# Nanobody variants against the TGBp1 helicase domain

A surface that mixes charged side chains, exposed backbone and hydrophobic residues poses a chemical problem: a binder must cover the nonpolar parts while offering partners to the polar groups it removes from water. Here that surface belongs to the helicase C-terminal domain of TGBp1, the movement and silencing protein of Indian citrus ringspot virus. All structures and binding outcomes below are computed predictions, not measurements.

Target sequence: PTTHRFGHSTAEFLTSLGIETYAHKPDRLTIANIFKTEPHGQVIACDLDTQQLAARHSLDYLRPCQSIGKTFKDTTILISHELNRDTLTKEIYIALTRHTNSVTILTPDAPSTSS

Starting nanobody: QVQLVETGGGLVQPGGSLRLSCTASGFTYSNYYLNWVRQAPGKGLEWLSGIEIGNGTTYYADSVKGRFTISRDNAKNTLYLQMNSLQPDDTAVYFCAKNGGLFDEPSRNVDEFAYWGQGTQVTVSS

The two are predicted to dock like this:
Amino acid sequence: PTTHRFGHSTAEFLTSLGIETYAHKPDRLTIANIFKTEPHGQVIACDLDTQQLAARHSLDYLRPCQSIGKTFKDTTILISHELNRDTLTKEIYIALTRHTNSVTILTPDAPSTSS
Amino acid sequence: QVQLVETGGGLVQPGGSLRLSCTASGFTYSNYYLNWVRQAPGKGLEWLSGIEIGNGTTYYADSVKGRFTISRDNAKNTLYLQMNSLQPDDTAVYFCAKNGGLFDEPSRNVDEFAYWGQGTQVTVSS
């Protein structure tokens, strides 16, 4: 019931999006461009467009509903739009909260993280 | 960590042939795009050819169409560029390049490529 899965970086991010969230351990949250950053760890594709994109590349992924009750060390979540207070959904929340160490959010609108 | 490594460059006479190789590693999906790009002395980057690894669909710049052939050997995780009828203006450093993540269509814009090999020098001279 309390969050011992993910850490304070994710909790702070969720709080900034309007979901008051509390955690006691470190983790890492990264937002990066889906076309410029390699997915790693367990991939969760949060919408039809990103599910189709992952399938085209033969990238194994879960839908958010398939990830319920599961825990992973590192996750990459794929979202086809900018993530903010207005676009946060239950599906994205589930996807954001599956990791113990790191979550990477890949969107088409994020700036490149690689040089 | 994506790594691309080119080999096969060298000195060749006009009209000659060379076969370049590129090995790709460091990512977990099996369908992706790889590209060949060159840079002639004092010139910018020129996209030459690309291939979608999963289905083998190939693309070529007009400047090399009919002379260069891109191919792959998925068992060896290796991309090839067969270059025939080489001329002095083909002298350049040749790079293997990949987009930085998932991509829904190939790009011929070198600014879209996030990962590059070290390059291999091809010199066409008598």

Numbering is sequential along each chain, with no antibody scheme. The target's site comprises the I34–P39 loop, helical residues L53, R56 and H57, the following S58 and L59, and L78 on a strand. Each trial is compared with the reference, the best design so far, and only edits that improve on it carry forward.

## L102H

On this prediction, L102H would make binding much weaker. In CDR3, L102 forms a backbone hydrogen bond with target I34 and nestles against P39, L53, H57 and L59. The histidine variant cannot be placed reliably, which suggests that a polar ring suits these largely nonpolar surroundings poorly.

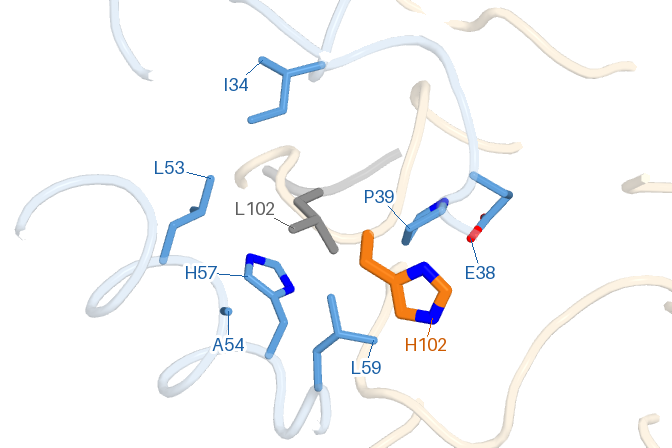
L102H, with the old side chain gray, the new one orange, and target residues including I34, P39, L53, H57 and L59 blue. Only one of the repeated predictions is pictured each time, with dashes for its possible hydrogen bonds; the text goes by what most predictions agree on, which may be fewer bonds.

## F103R

F103R yields a tighter predicted binder and becomes the reference. At this CDR3 position, both residues lie against target F35 and hydrogen-bond to H57 through their backbone. Arginine's long aliphatic stem can offer packing surface as a ring does, but the unchanged contacts do not explain the gain.

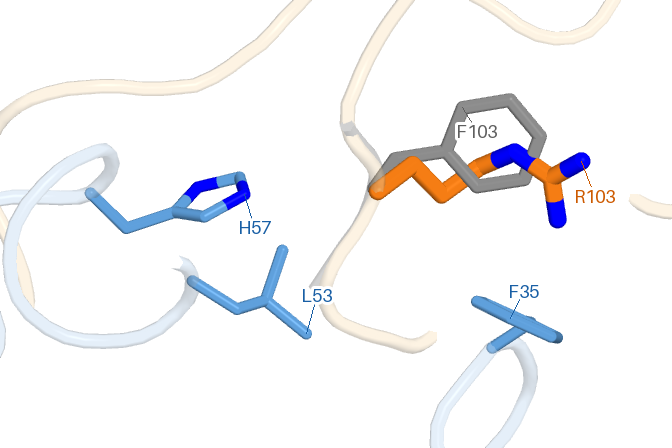
F103R beside target F35, L53 and H57.

## Y115H

Y115H is classed as enhancing predicted affinity and joins R103 in the reference. The CDR3 tyrosine rests against target E38; histidine keeps that contact and adds a hydrogen bond, plausibly a better match for an acidic residue. Other shifts may contribute: binder L102 reaches target L78 and binder E112 meets F35, while binder Y29 stops packing against E38 and G100 loses its backbone bond with target T37.

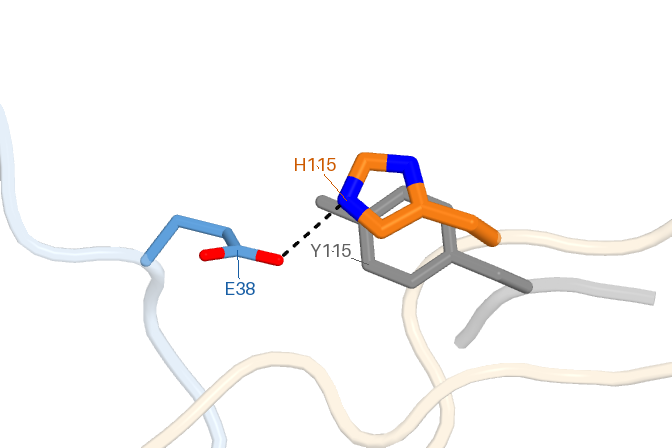
Y115H beside target E38.

## N31R and L102I

Together, N31R and L102I are predicted to weaken binding greatly. In CDR1, arginine still touches target H57 but gives up asparagine's bond to the R56 backbone and its backbone pairing with H57. I102 keeps target L53 and L59 and leans on I34, but loses P39, H57 and L78. Target R56 also trades its links to binder Y33 and E52 for a salt bridge with D104. Side-chain shape may matter at 102, though neither edit is isolated.

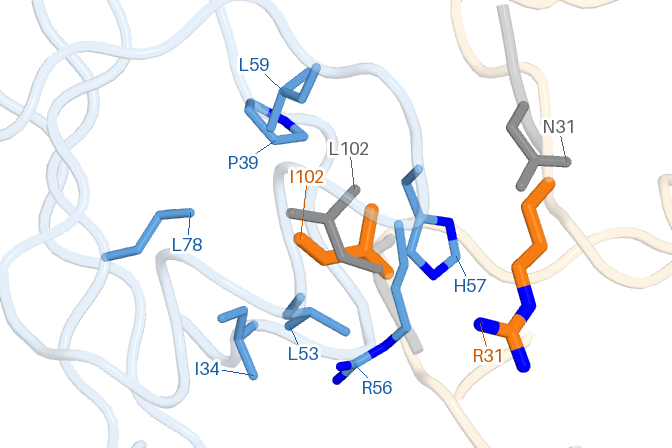
L102I and N31R among target I34, P39, L53, R56, H57, L59 and L78.

## E52Y and G101W

Applied to the reference, E52Y and G101W yield a far looser modelled binder. In CDR2, E52 forms a salt bridge with target R56, whereas neutral tyrosine only grazes R56 and H57. In CDR3, G101 pairs with the backbone of target F35. Tryptophan instead bonds to the I34 and T37 backbones and spreads over I34, E38, P39, L59 and L78, and the pose shifts. Those new contacts apparently cannot offset the lost charge pair, the displacement, or both.

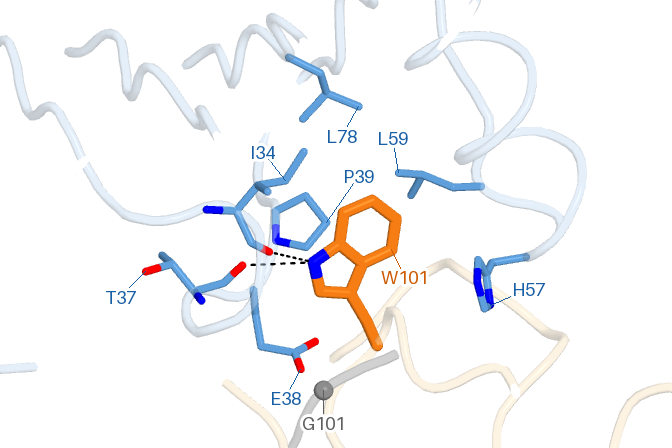
G101W near target I34, T37, E38, P39, L59 and L78, with the old binder laid onto the new pose.

## Y32R and D104G

The prediction classes Y32R with D104G as strongly affinity-reducing. In CDR1, arginine settles against target H57, which tyrosine only brushes. In CDR3, glycine keeps aspartate's backbone bond to target R56. However, binder Y29 loses its E38 hydrogen bond and H57 packing, and binder N31 its backbone pairing with H57. A disturbed CDR1 or a more flexible CDR3 could be responsible.

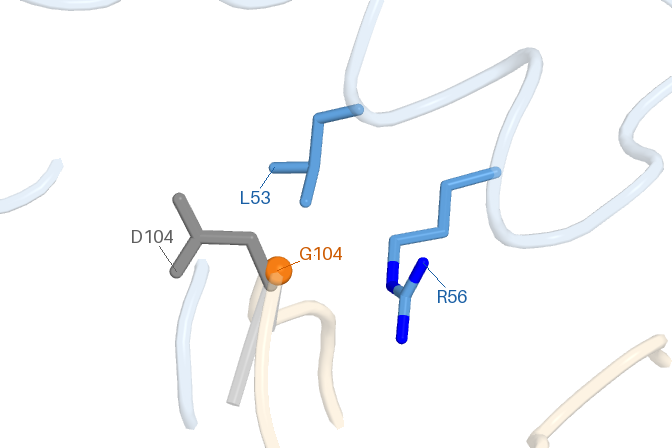
D104G beside target L53 and R56.

## G101H and E112W

On this prediction, G101H with E112W would make binding much weaker. In the reference's CDR3, G101 pairs with the backbone of target F35, and E112 lies against F35 and K36. The variant has no dependable pose. Added bulk may crowd this target loop, but either edit could be the cause.

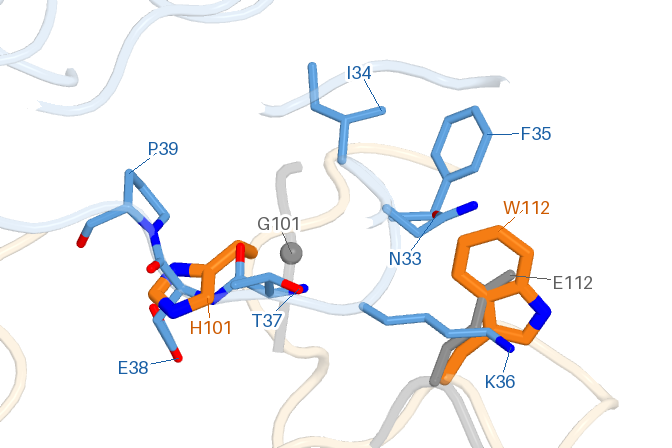
G101H and E112W along target N33 to P39, with the variant laid onto the earlier design's pose.

## Y33M and L102N

Y33M and L102N yield a much looser predicted binder. Y33, in CDR1, hydrogen-bonds to target R56 and touches H57, while L102 occupies the hydrophobic patch. With no trustworthy placement, the new contacts are unknown. A polar residue at 102 is a likely liability, as with L102H, although methionine may contribute.

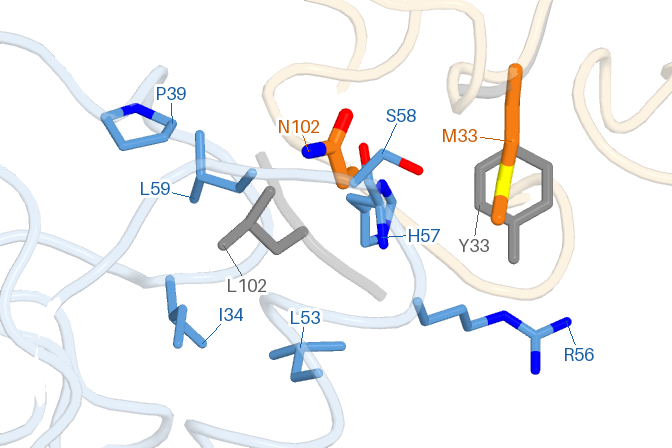
L102N and Y33M near target P39, L53, R56, H57 and L59, with the variant laid onto the earlier design's pose.

## Y29L

Y29L is classed as reducing predicted affinity. This CDR1 tyrosine hydrogen-bonds to target E38 and lies across P39, H57 and L59. Leucine retains only L59, and binder N31 loses its backbone pairing with H57. The cost may come from this wider loosening of CDR1.

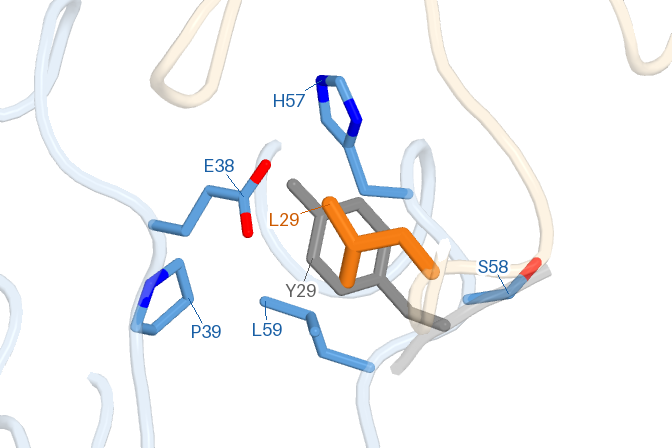
Y29L near target E38, P39, H57, S58 and L59.

## S30E and G101I

S30E with G101I is expected to weaken binding sharply. S30, in CDR1, only skims target H57 and S58, whereas G101 pairs with the backbone of target F35. No reliable complex emerges. Branched isoleucine may not fit where glycine does, though the added charge at 30 is not tested separately.

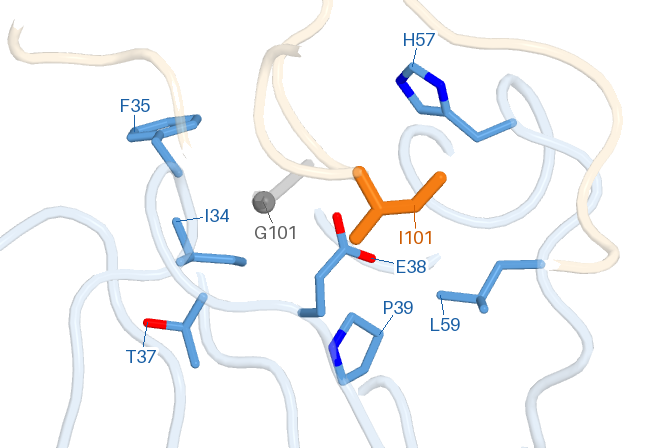
G101I among target I34, F35, T37, E38, P39, H57 and L59.

## Y33F and D104P

Y33F and D104P yield a tighter modelled binder, and both enter the reference. F33 keeps the contact with target H57 but lacks the hydroxyl to bond with R56. P104 preserves the backbone bond to R56 and adds packing against target F35 and L53. Elsewhere, binder V2 and S30 gain contacts with target E38 and H57 respectively, while G101, L102 and E112 shed some of theirs. Proline's nonpolar ring and rigidity plausibly help, but the credit belongs to the pair.

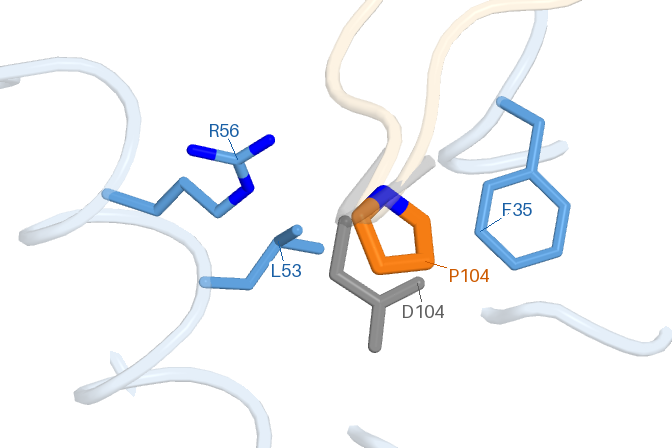
D104P beside target F35, L53 and R56.

## Y29L and N31W

The pair Y29L and N31W is computed to be strongly affinity-reducing. L29 gives up tyrosine's hydrogen bond and packing, scarcely reaching target H57 and S58. W31 makes no lasting contact, where asparagine bonds to target R56 and H57. Binder S30 also loses its backbone pairing with H57, so CDR1 appears to let go of much of the site.

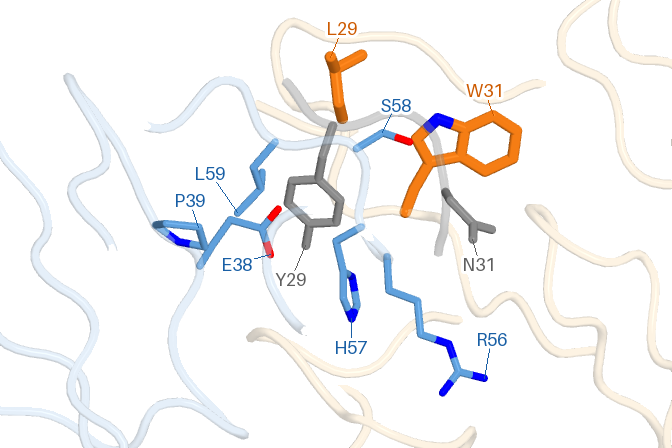
Y29L and N31W near target E38, P39 and R56 to L59.

## Y29H and P104T

On this prediction, Y29H with P104T would make binding far weaker. H29 touches target L59 and bonds to the H57 backbone instead of E38, losing the P39 and H57 packing. T104 rests against target R56 without proline's backbone bond or its F35 and L53 contacts. Binder H115 also loses its bond to E38. Losses in either loop could account for the result.

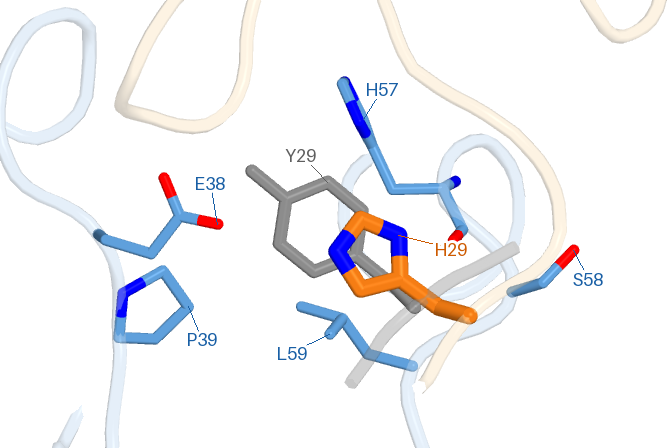
Y29H near target E38, P39, H57, S58 and L59.

## N99P

N99P yields a binder predicted to be about equivalent to the reference and is not kept. Both residues at this CDR3 position hardly reach target E38, so there is probably little interaction to lose.

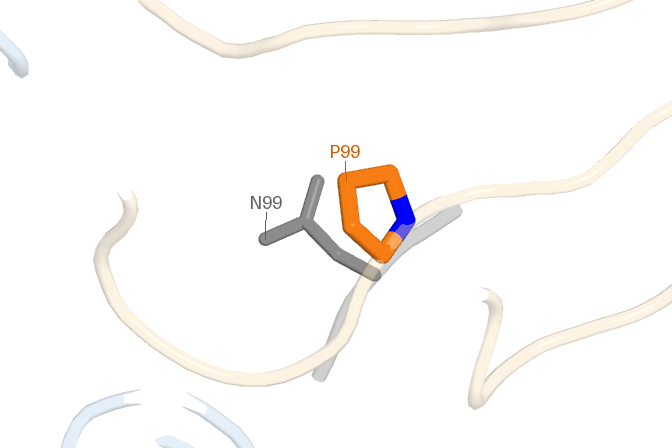
N99P, with no target residue close enough to be drawn.

## I53T

I53T is classed as roughly neutral for predicted affinity, so the reference stands. Neither residue at this CDR2 position maintains contact with the target, which likely explains why the change in polarity is tolerated.

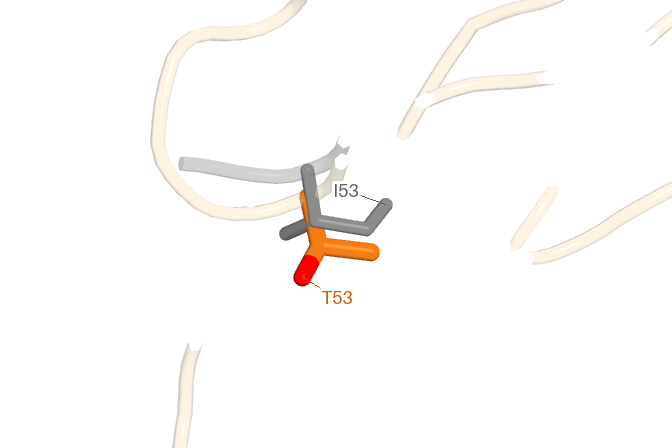
I53T, with no target residue near enough to appear.

## G101K

G101K is predicted to make binding much weaker. In this reference, the glycine backbone hydrogen-bonds to target E38; with lysine, no credible pose is found. This isolated edit agrees with the paired tryptophan, histidine and isoleucine variants, suggesting that the position needs glycine's small size or backbone freedom.

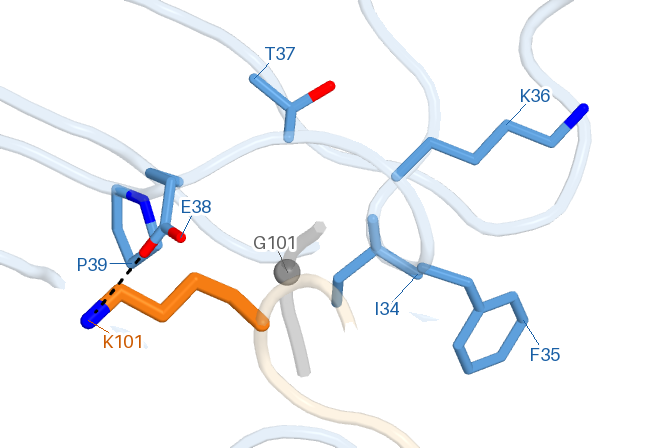
G101K along target I34 to P39.

## Y29T

Y29T yields a modelled binder about equal to the reference and is not carried forward. Threonine loses the bond to target E38 and the P39 contact but keeps H57 and L59. Binder L102 gains target I34 and L78, and R103 bonds to the backbone of target F35. Tyrosine therefore seems dispensable. Retaining H57 may distinguish threonine from leucine, although Y29L alone is tested on an earlier reference.

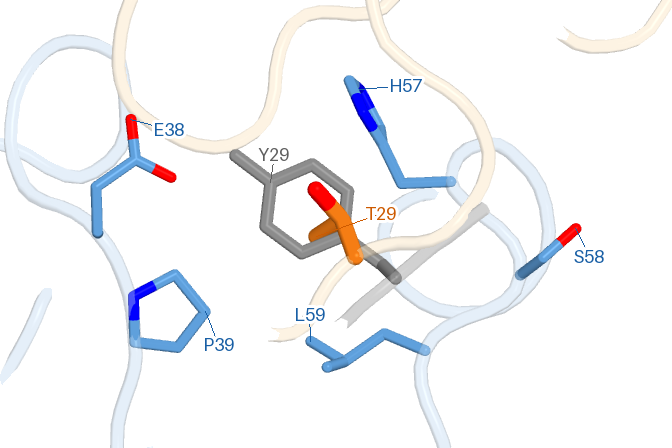
Y29T near target E38, P39, H57, S58 and L59.

## Y33F, F103R, D104P and Y115H combined

The best design carries these four edits. Its predicted binding is far better than the start's, and its interface is modelled with confidence.

Final sequence: QVQLVETGGGLVQPGGSLRLSCTASGFTYSNYFLNWVRQAPGKGLEWLSGIEIGNGTTYYADSVKGRFTISRDNAKNTLYLQMNSLQPDDTAVYFCAKNGGLRPEPSRNVDEFAHWGQGTQVTVSS

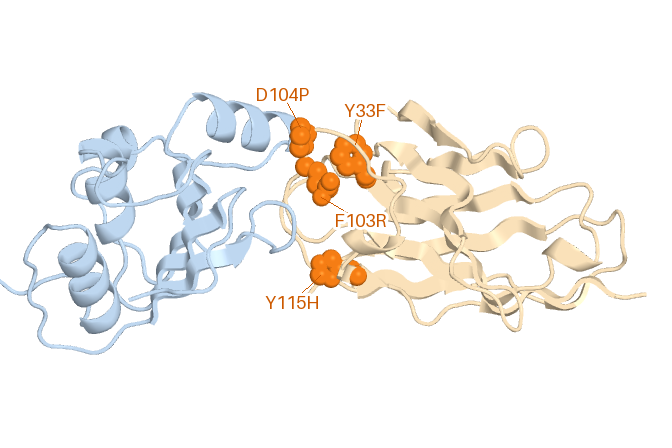
The whole final complex, with the target pale blue, the binder pale orange, and side chains that differ from the start as orange spheres.

## What this target wants

The predictions favor a CDR3 that follows the target's I34–P39 loop closely, with glycine at 101 and leucine at 102 against target P39, L53, H57 and L59. They prefer arginine to phenylalanine at 103, a hydrogen-bonding histidine at 115, and proline at 104 together with phenylalanine at 33.

In CDR1, they favor a compact hydrogen-bonding asparagine at 31 and a residue at 29, tyrosine or threonine, that packs against both target H57 and L59. Binder E52 and K98 supply opposite charges to target R56 and E38, though neither is tested alone. Binder positions 53 and 99 tolerate the edits tried.

The predictions argue against bulky side chains at 101, polar replacements at 102, and combinations that loosen CDR1's hold on target H57.